Scientist: The target is a histone from a Chloroflexota bacterium, with this sequence: MSESTNELRKAARAAAKDVRKLADRHLPELRKSTKAIIDKDLPRVRATVRKELPKAIEAVREELPKAVEAFKKELRRRKGR

The starting minibinder is: SSEIEKAINKLINIEIKLNNTLKDIVKGEDLSKKVRKRFEKQLKKAKKLLKAAKKASPAEKLDLLDQAIDIYANLIEAIADNA

Co-folded model of the target and the binder:
Amino acid sequence: MSESTNELRKAARAAAKDVRKLADRHLPELRKSTKAIIDKDLPRVRATVRKELPKAIEAVREELPKAVEAFKKELRRRKGR
Amino acid sequence: SSEIEKAINKLINIEIKLNNTLKDIVKGEDLSKKVRKRFEKQLKKAKKLLKAAKKASPAEKLDLLDQAIDIYANLIEAIADNA
Repeated sequence: MSESTNELRKAARAAAKDVRKLADRHLPELRKSTKAIIDKDLPRVRATVRKELPKAIEAVREELPKAVEAFKKELRRRKGR
Repeated sequence: SSEIEKAINKLINIEIKLNNTLKDIVKGEDLSKKVRKRFEKQLKKAKKLLKAAKKASPAEKLDLLDQAIDIYANLIEAIADNA
């Protein structure tokens, strides 16, 4: 097994894990927030969601493309590009 | 509420951009014809989920986004196995 193939597989596992980890971290919180607003529209619950939701969205927006881009860079490195 | 739905729609757009990036990766890799066709089919499936998510209720949007994420994570590993 070549060293280049091992590095590519490591990068792929890390990227796939990061993609799944980000989804697992943020989607359940969004589901909970969605249910809380639908079931009960209290000013305090709405205020908390408004404060926390942009943070979760920004984390996904920043981190998810980075994980895939890191994988893309490793593919280029393997091909000498 | 409208704010939650807008935030979930932003996630849909992020996943669409992810789809396009993975499509570029698949296009740029020296893959066999059969493997490339298989990966392109998976990307089309994920894109259909995202298009359906745009029309779905907020809870359904999140379920469809989760399914698309699974496709992307599995595809990343599959590309590495075949590249």

Colleague: All structures and binding effects here come from computational prediction, with no laboratory measurement behind them.

Scientist: The first candidate changes binder Glu29 to Asp and Leu62 to Gln. How does it fare?

Colleague: It ranks lower than the start. Glu29, in a loop, touches target Leu75 and forms a salt bridge with Lys79, while Leu62, in helix 3, rests against target Leu30 and Arg31. A shorter acid and a polar replacement for leucine could weaken both sites, but the candidate has no reliable pose to confirm that.

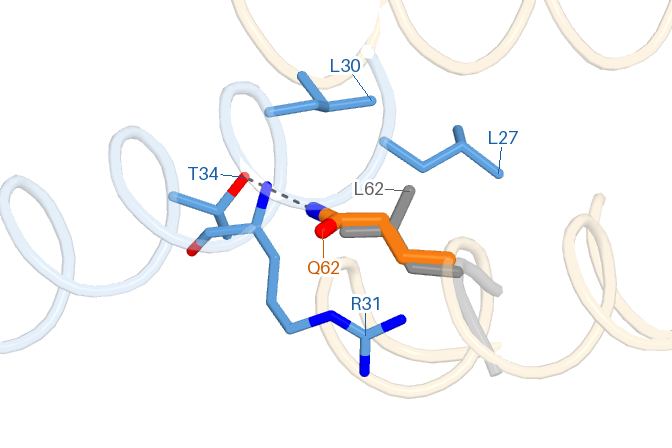
Binder Leu62 to Gln near target Leu30 and Arg31, with the old side chain gray, the new one orange and target residues blue. Here and below, any dashes link polar atoms that lie close in one sampled model; a bond that most other predictions lack is treated as absent in the text.

Scientist: What about Leu18 to Ala, Glu29 to Lys and Asp30 to Thr?

Colleague: Predicted affinity decreases, and the binding position is uncertain. Alanine may not reach target Leu64 and Val68 as Leu18 does from helix 1, and lysine puts a positive charge where target Lys79 had an acidic partner. Asp30 only grazes that lysine. The starting design stays.

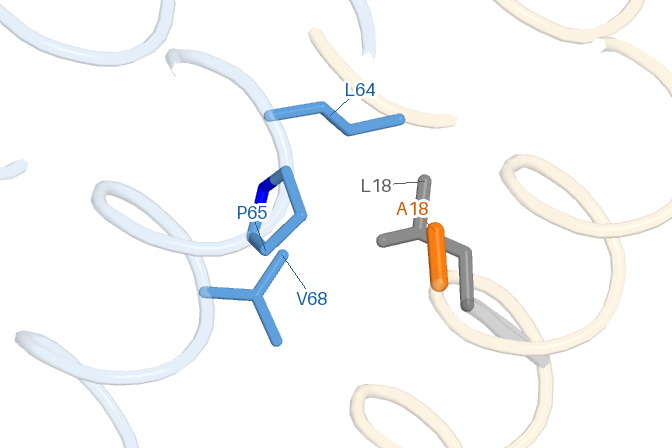
Binder Leu18 to Ala, with target Leu64, Pro65 and Val68.

Scientist: And Ala7 to Glu, Leu11 to Arg and Thr21 to Asp, all in helix 1?

Colleague: This ranks much higher and becomes the best design so far. Position 7 goes from touching target Leu53 and Ile57 to Leu53 and Pro54. Position 11 keeps target Ile57 and trades Val60 for Leu22, while Asp21 loosens the contact with target Val68. Binder Leu18 also switches to target Val19. Long charged side chains can pack through their carbon stems, which may help, but no single substitution can be credited.

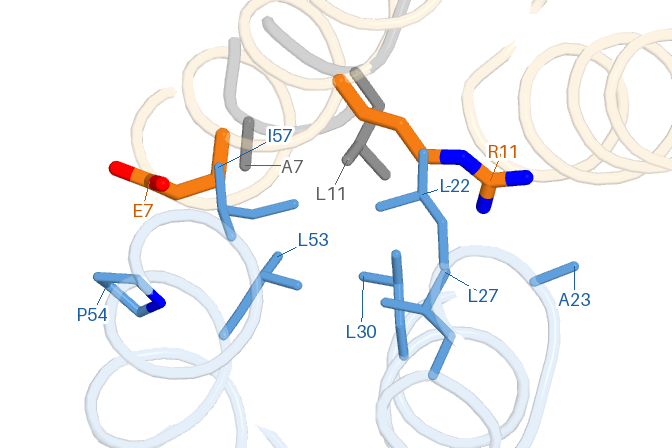
Binder Leu11 to Arg and Ala7 to Glu, with target Leu22, Leu53, Pro54 and Ile57.

Scientist: On that design, what do Lys10 to Phe, Ala73 to Trp and Glu77 to Val do?

Colleague: The calculation strongly disfavors them and finds no dependable pose. Lys10 only brushes target Ile57, but Ala73 sits against target Ala16, Val19 and Arg20, where tryptophan may be too large. Valine also cannot keep Glu77's salt bridge to target Arg20.

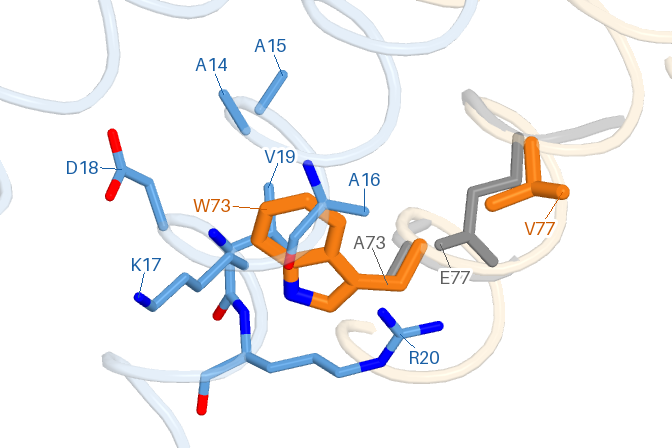
Binder Ala73 to Trp and Glu77 to Val, laid onto the earlier design's pose near target Ala16, Val19 and Arg20.

Scientist: How about Ile14 to Thr alone?

Colleague: Predicted affinity decreases sharply. From helix 1, isoleucine lightly touches target Leu22, Ile57, Val60, Arg61 and Leu64, whereas threonine packs only against Arg61. A smaller, polar side chain seems a poor match for this mostly hydrophobic patch.

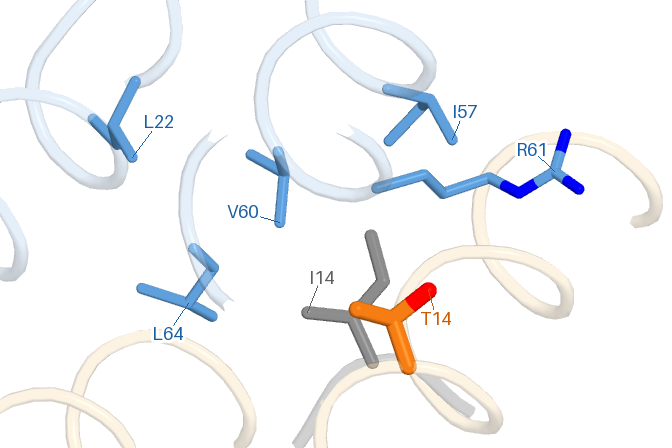
Binder Ile14 to Thr, with target Leu22, Ile57, Val60, Arg61 and Leu64.

Scientist: What happens with Leu18 to Trp and Ala83 to Met?

Colleague: The pair ranks far lower, with no trustworthy pose. In the best design so far, Leu18 lies against target Val19, and the terminal Ala83 makes a backbone hydrogen bond to target Arg78. Both replacements add bulk, and this candidate cannot separate their effects.

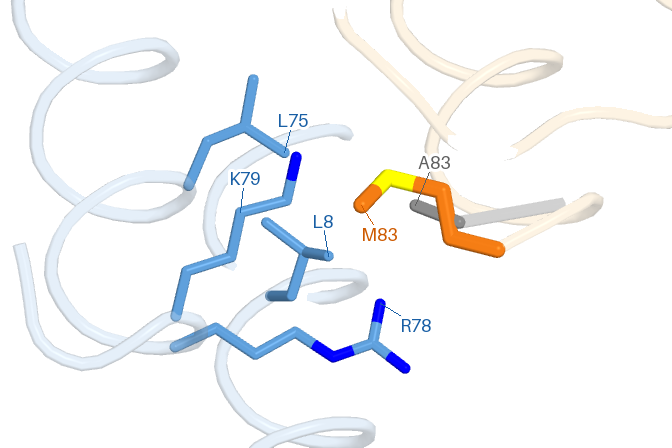
Binder Ala83 to Met, with target Leu75, Arg78 and Lys79.

Scientist: And Ala83 to Val by itself?

Colleague: The ranking is essentially unchanged, so the substitution is not kept. The backbone bond to target Arg78 remains. Valine picks up target Leu75 while binder Ile79 loses it, perhaps an even trade.

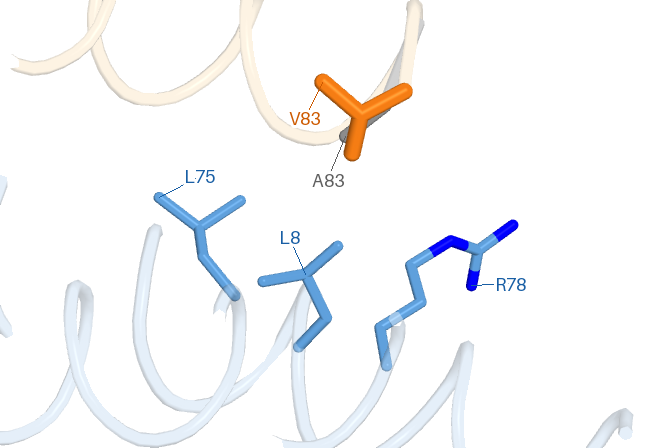
Binder Ala83 to Val, with target Leu8, Leu75 and Arg78.

Scientist: What about Leu18 to Trp by itself?

Colleague: It is heavily disfavored by the calculation, so tryptophan can account for the earlier drop without Met83. Its large ring may not fit where leucine meets target Val19, though the pose is too uncertain to show a clash.

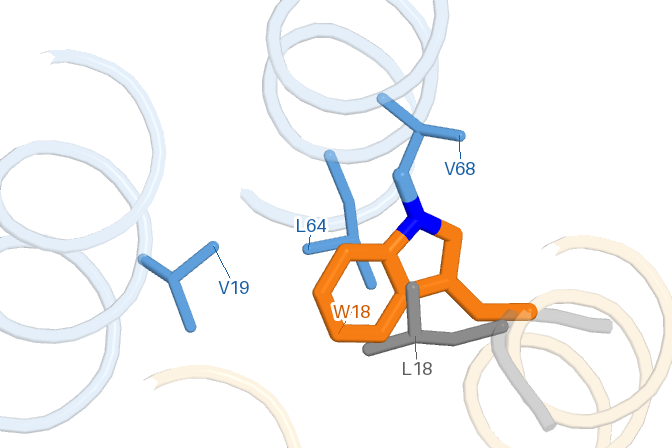
Binder Leu18 to Trp, with target Val19, Leu64 and Val68.

Scientist: How does Ala80 to Gly, in helix 3, compare?

Colleague: It ranks lower. Alanine's methyl group sits against target Leu8, while glycine only skims target Leu8, Arg9, Ala12 and Phe71. Losing that small packing group, along with glycine's tendency to loosen helices, may explain it.

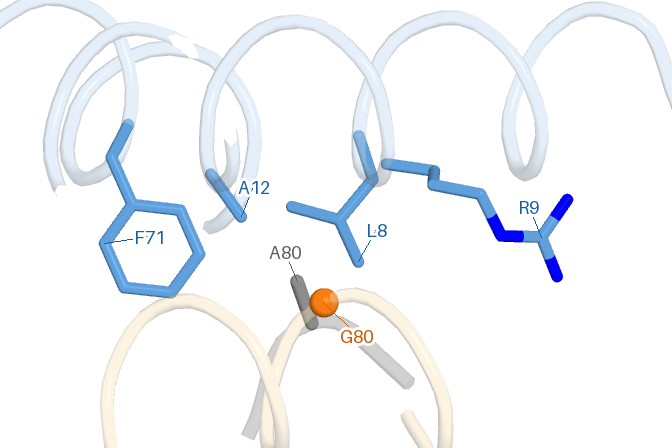
Binder Ala80 to Gly, with target Leu8, Arg9, Ala12 and Phe71.

Scientist: And Asp63 to Lys with Asp66 to Glu, in the same helix?

Colleague: There is a large decrease in predicted affinity. Position 63, previously without a stable contact, now brings a positive charge near target Arg31. Glu66 keeps the salt bridge to Arg31 but shifts from target Ala23 to Leu27 and approaches the negative Asp24. Repulsion at either site could contribute.

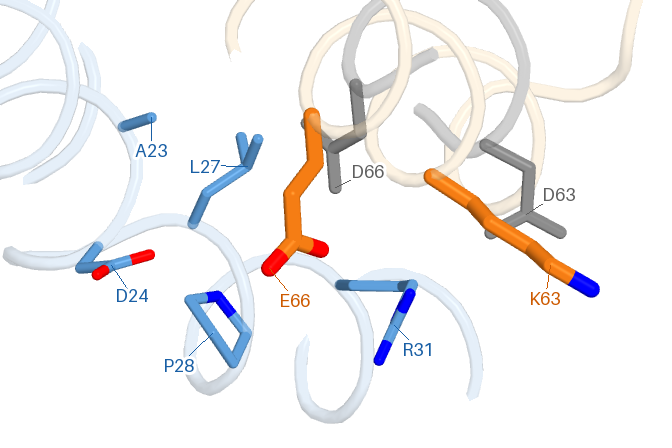
Binder Asp66 to Glu and Asp63 to Lys, with target Asp24, Leu27 and Arg31.

Scientist: What about Ser1 to Trp, Ile25 to Leu and Glu77 to Leu?

Colleague: That candidate ranks much lower and cannot be placed with confidence. Ser1 has no regular partner, Ile25 packs against target Phe71 and Lys72, and Glu77 touches target Ala16 and pairs with Arg20. Leucine cannot form that salt bridge, but the other substitutions may matter too.

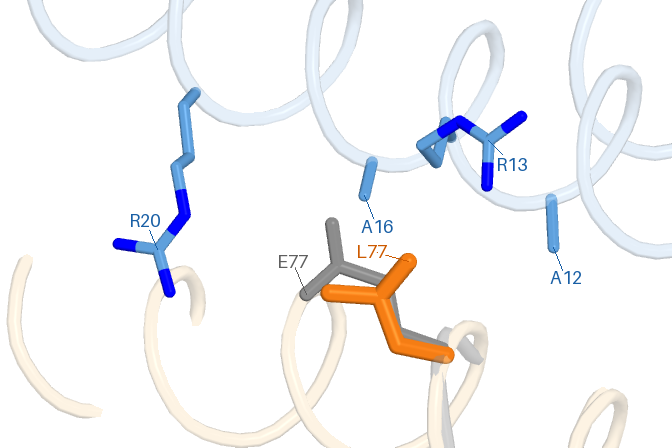
Binder Glu77 to Leu, with target Arg13, Ala16 and Arg20.

Scientist: What does Lys10 to Thr do?

Colleague: Predicted affinity holds about level, and Lys10 stays. Threonine meets target Ile57 more firmly than lysine does, and binder Glu7 gains that contact too. Extra contacts evidently need not raise the ranking.

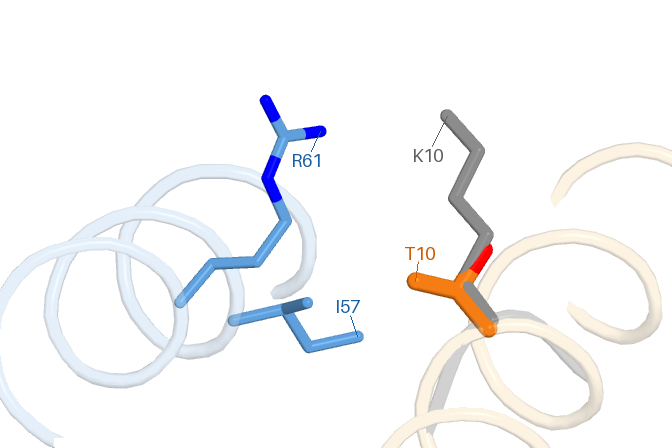
Binder Lys10 to Thr, with target Ile57 and Arg61.

Scientist: How about Ala73 to Thr together with Ala83 to Val?

Colleague: The calculation favors this pair, and both carry forward. Thr73 keeps target Ala16 and Val19 but loses Arg20, and Val83 retains the backbone bond to target Arg78. Binder Arg11 moves from target Leu22 to Ala23, hydrogen bonding to its backbone. Since Val83 alone is neutral, threonine probably drives the gain, perhaps by filling a shallow site a little more fully.

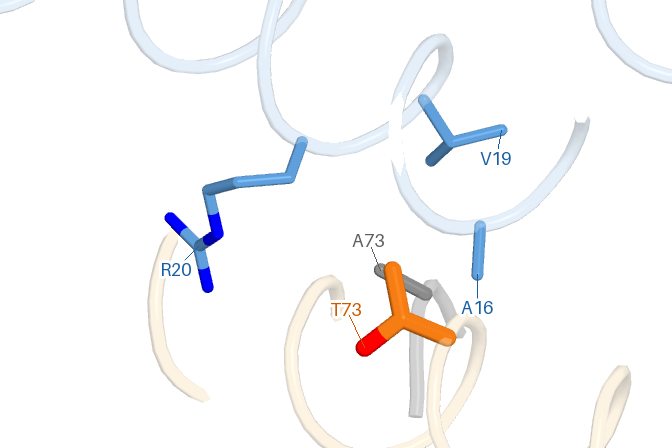
Binder Ala73 to Thr, with target Ala16, Val19 and Arg20.

Scientist: From there, what about Arg11 to Phe?

Colleague: Predicted affinity increases, making this the best design so far. The hydrogen bond and packing with target Ala23 give way to contacts with target Leu27, Leu30, Ile57 and Val60. The aromatic ring seems to suit this hydrophobic pocket between target helices better than a charged group does. Binder Leu18 also regains target Val68.

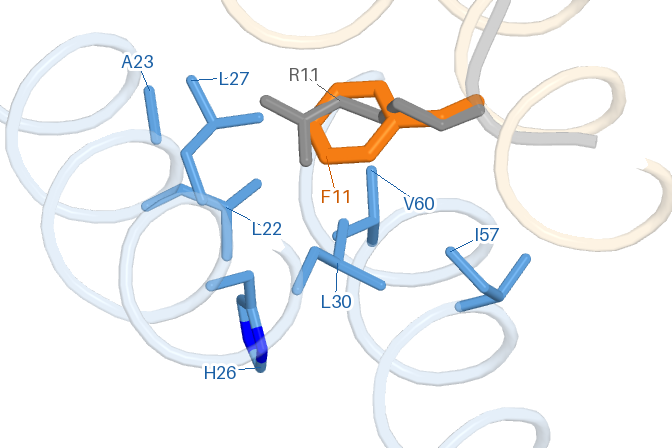
Binder Arg11 to Phe, with target Ala23, Leu27, Leu30, Ile57 and Val60.

Scientist: And Ile14 to Leu, Asp63 to Glu and Glu77 to Ala?

Colleague: Together they rank far lower. Leu14 keeps target Arg61 but loses Val60 and Leu64. Glu63 preserves the salt bridge Asp63 now makes with target Arg31, while Ala77 gives up target Arg13 and Ala16 and just grazes Ala12. Position 14 thins out as it does with threonine, suggesting that isoleucine's shape matters, though the loss at 77 could contribute.

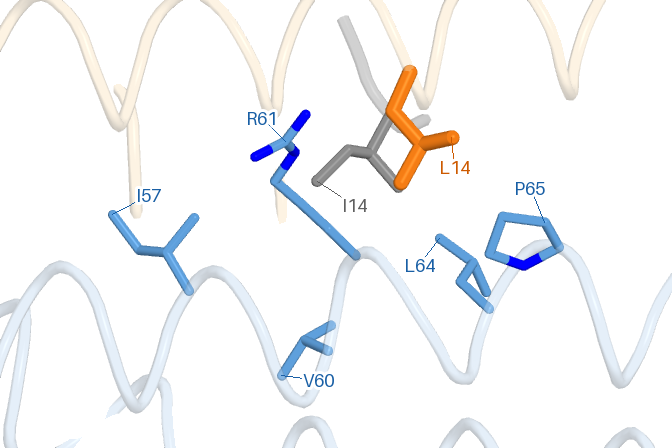
Binder Ile14 to Leu, with target Val60, Arg61 and Leu64.

Scientist: What comes of Asp70 to Trp, Glu77 to Val and Ala80 to Met?

Colleague: They are strongly disfavored by the calculation, and no convincing pose emerges. Tryptophan removes the acid that pairs with target Arg20, valine shortens a side chain lying along target Arg13 and Ala16, and methionine adds bulk beside target Leu8 and Arg9. Any of these might be responsible.

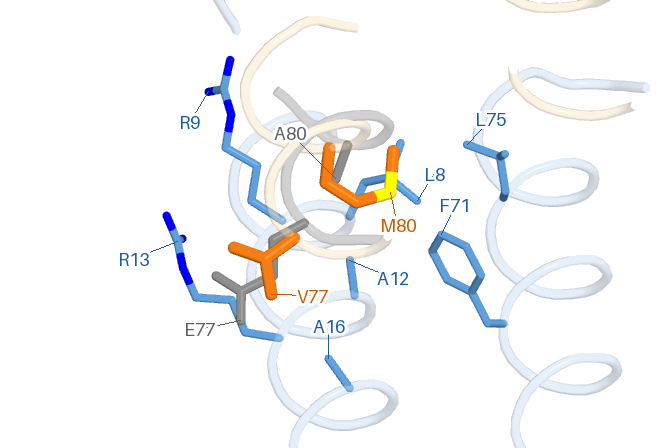
Binder Ala80 to Met and Glu77 to Val, with target Leu8, Arg9, Arg13 and Ala16.

Scientist: And Ala80 to Tyr alone?

Colleague: Predicted affinity decreases steeply. Tyrosine keeps target Leu8 and Arg9 and adds Ala12, but neighboring binder Asp81 loses its salt bridge to target Arg9. The ring may crowd that pairing. With glycine also ranking lower, this site appears to need a small side chain.

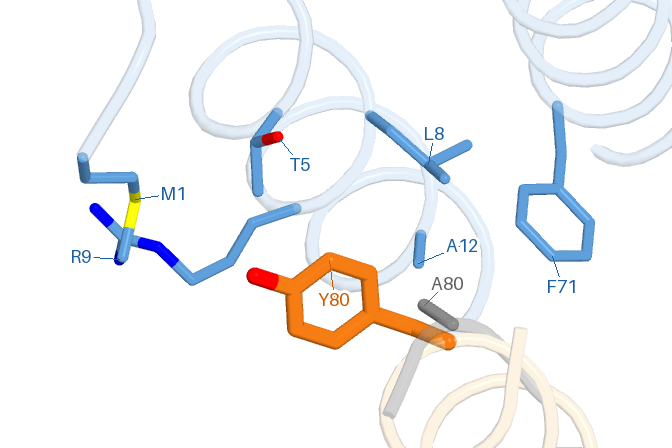
Binder Ala80 to Tyr, with target Leu8, Arg9 and Ala12.

Scientist: Which design is best overall?

Colleague: The one from the Arg11 to Phe candidate, which ranks far higher than the start and has a confidently predicted interface. Relative to the start, it carries Ala7 to Glu, Leu11 to Phe, Thr21 to Asp, Ala73 to Thr and Ala83 to Val. Its sequence is: SSEIEKEINKFINIEIKLNNDLKDIVKGEDLSKKVRKRFEKQLKKAKKLLKAAKKASPAEKLDLLDQAIDIYTNLIEAIADNV

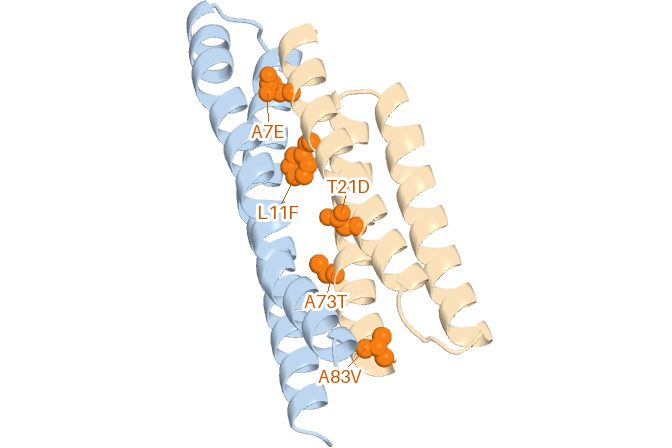
The final complex, with the target pale blue, the binder pale orange and side chains that differ from the start as orange spheres.

Scientist: So what does this target want from a binder?

Colleague: The predictions favor a hydrophobic stripe along binder helix 1: Ile4 against target Ile37, Val49 and Leu53, aromatic Phe11 among target Leu27, Leu30, Ile57 and Val60, Ile14 on target Val60 and Leu64, and Leu18 on target Leu64 and Val68. On helix 3, they favor compact side chains facing the target's first helix, namely Thr73 and Ala80, with Ile69 and Ile76 packing alongside.

Acids border this core. Binder Glu3 pairs with target Arg50, Asp21 with Lys72, Asp63 and Asp66 with Arg31, Asp66 and Asp70 with Arg20, and Asp81 with Arg9, though none is tested alone. Binder positions 10 and 83 tolerate some change.

The calculation argues against threonine at binder position 14, tryptophan at 18, and glycine or tyrosine at 80. With less certainty, because those substitutions come in combinations, it also argues against replacing Glu77, placing a large ring at 73, or bringing like charges together near target Arg31 and Asp24.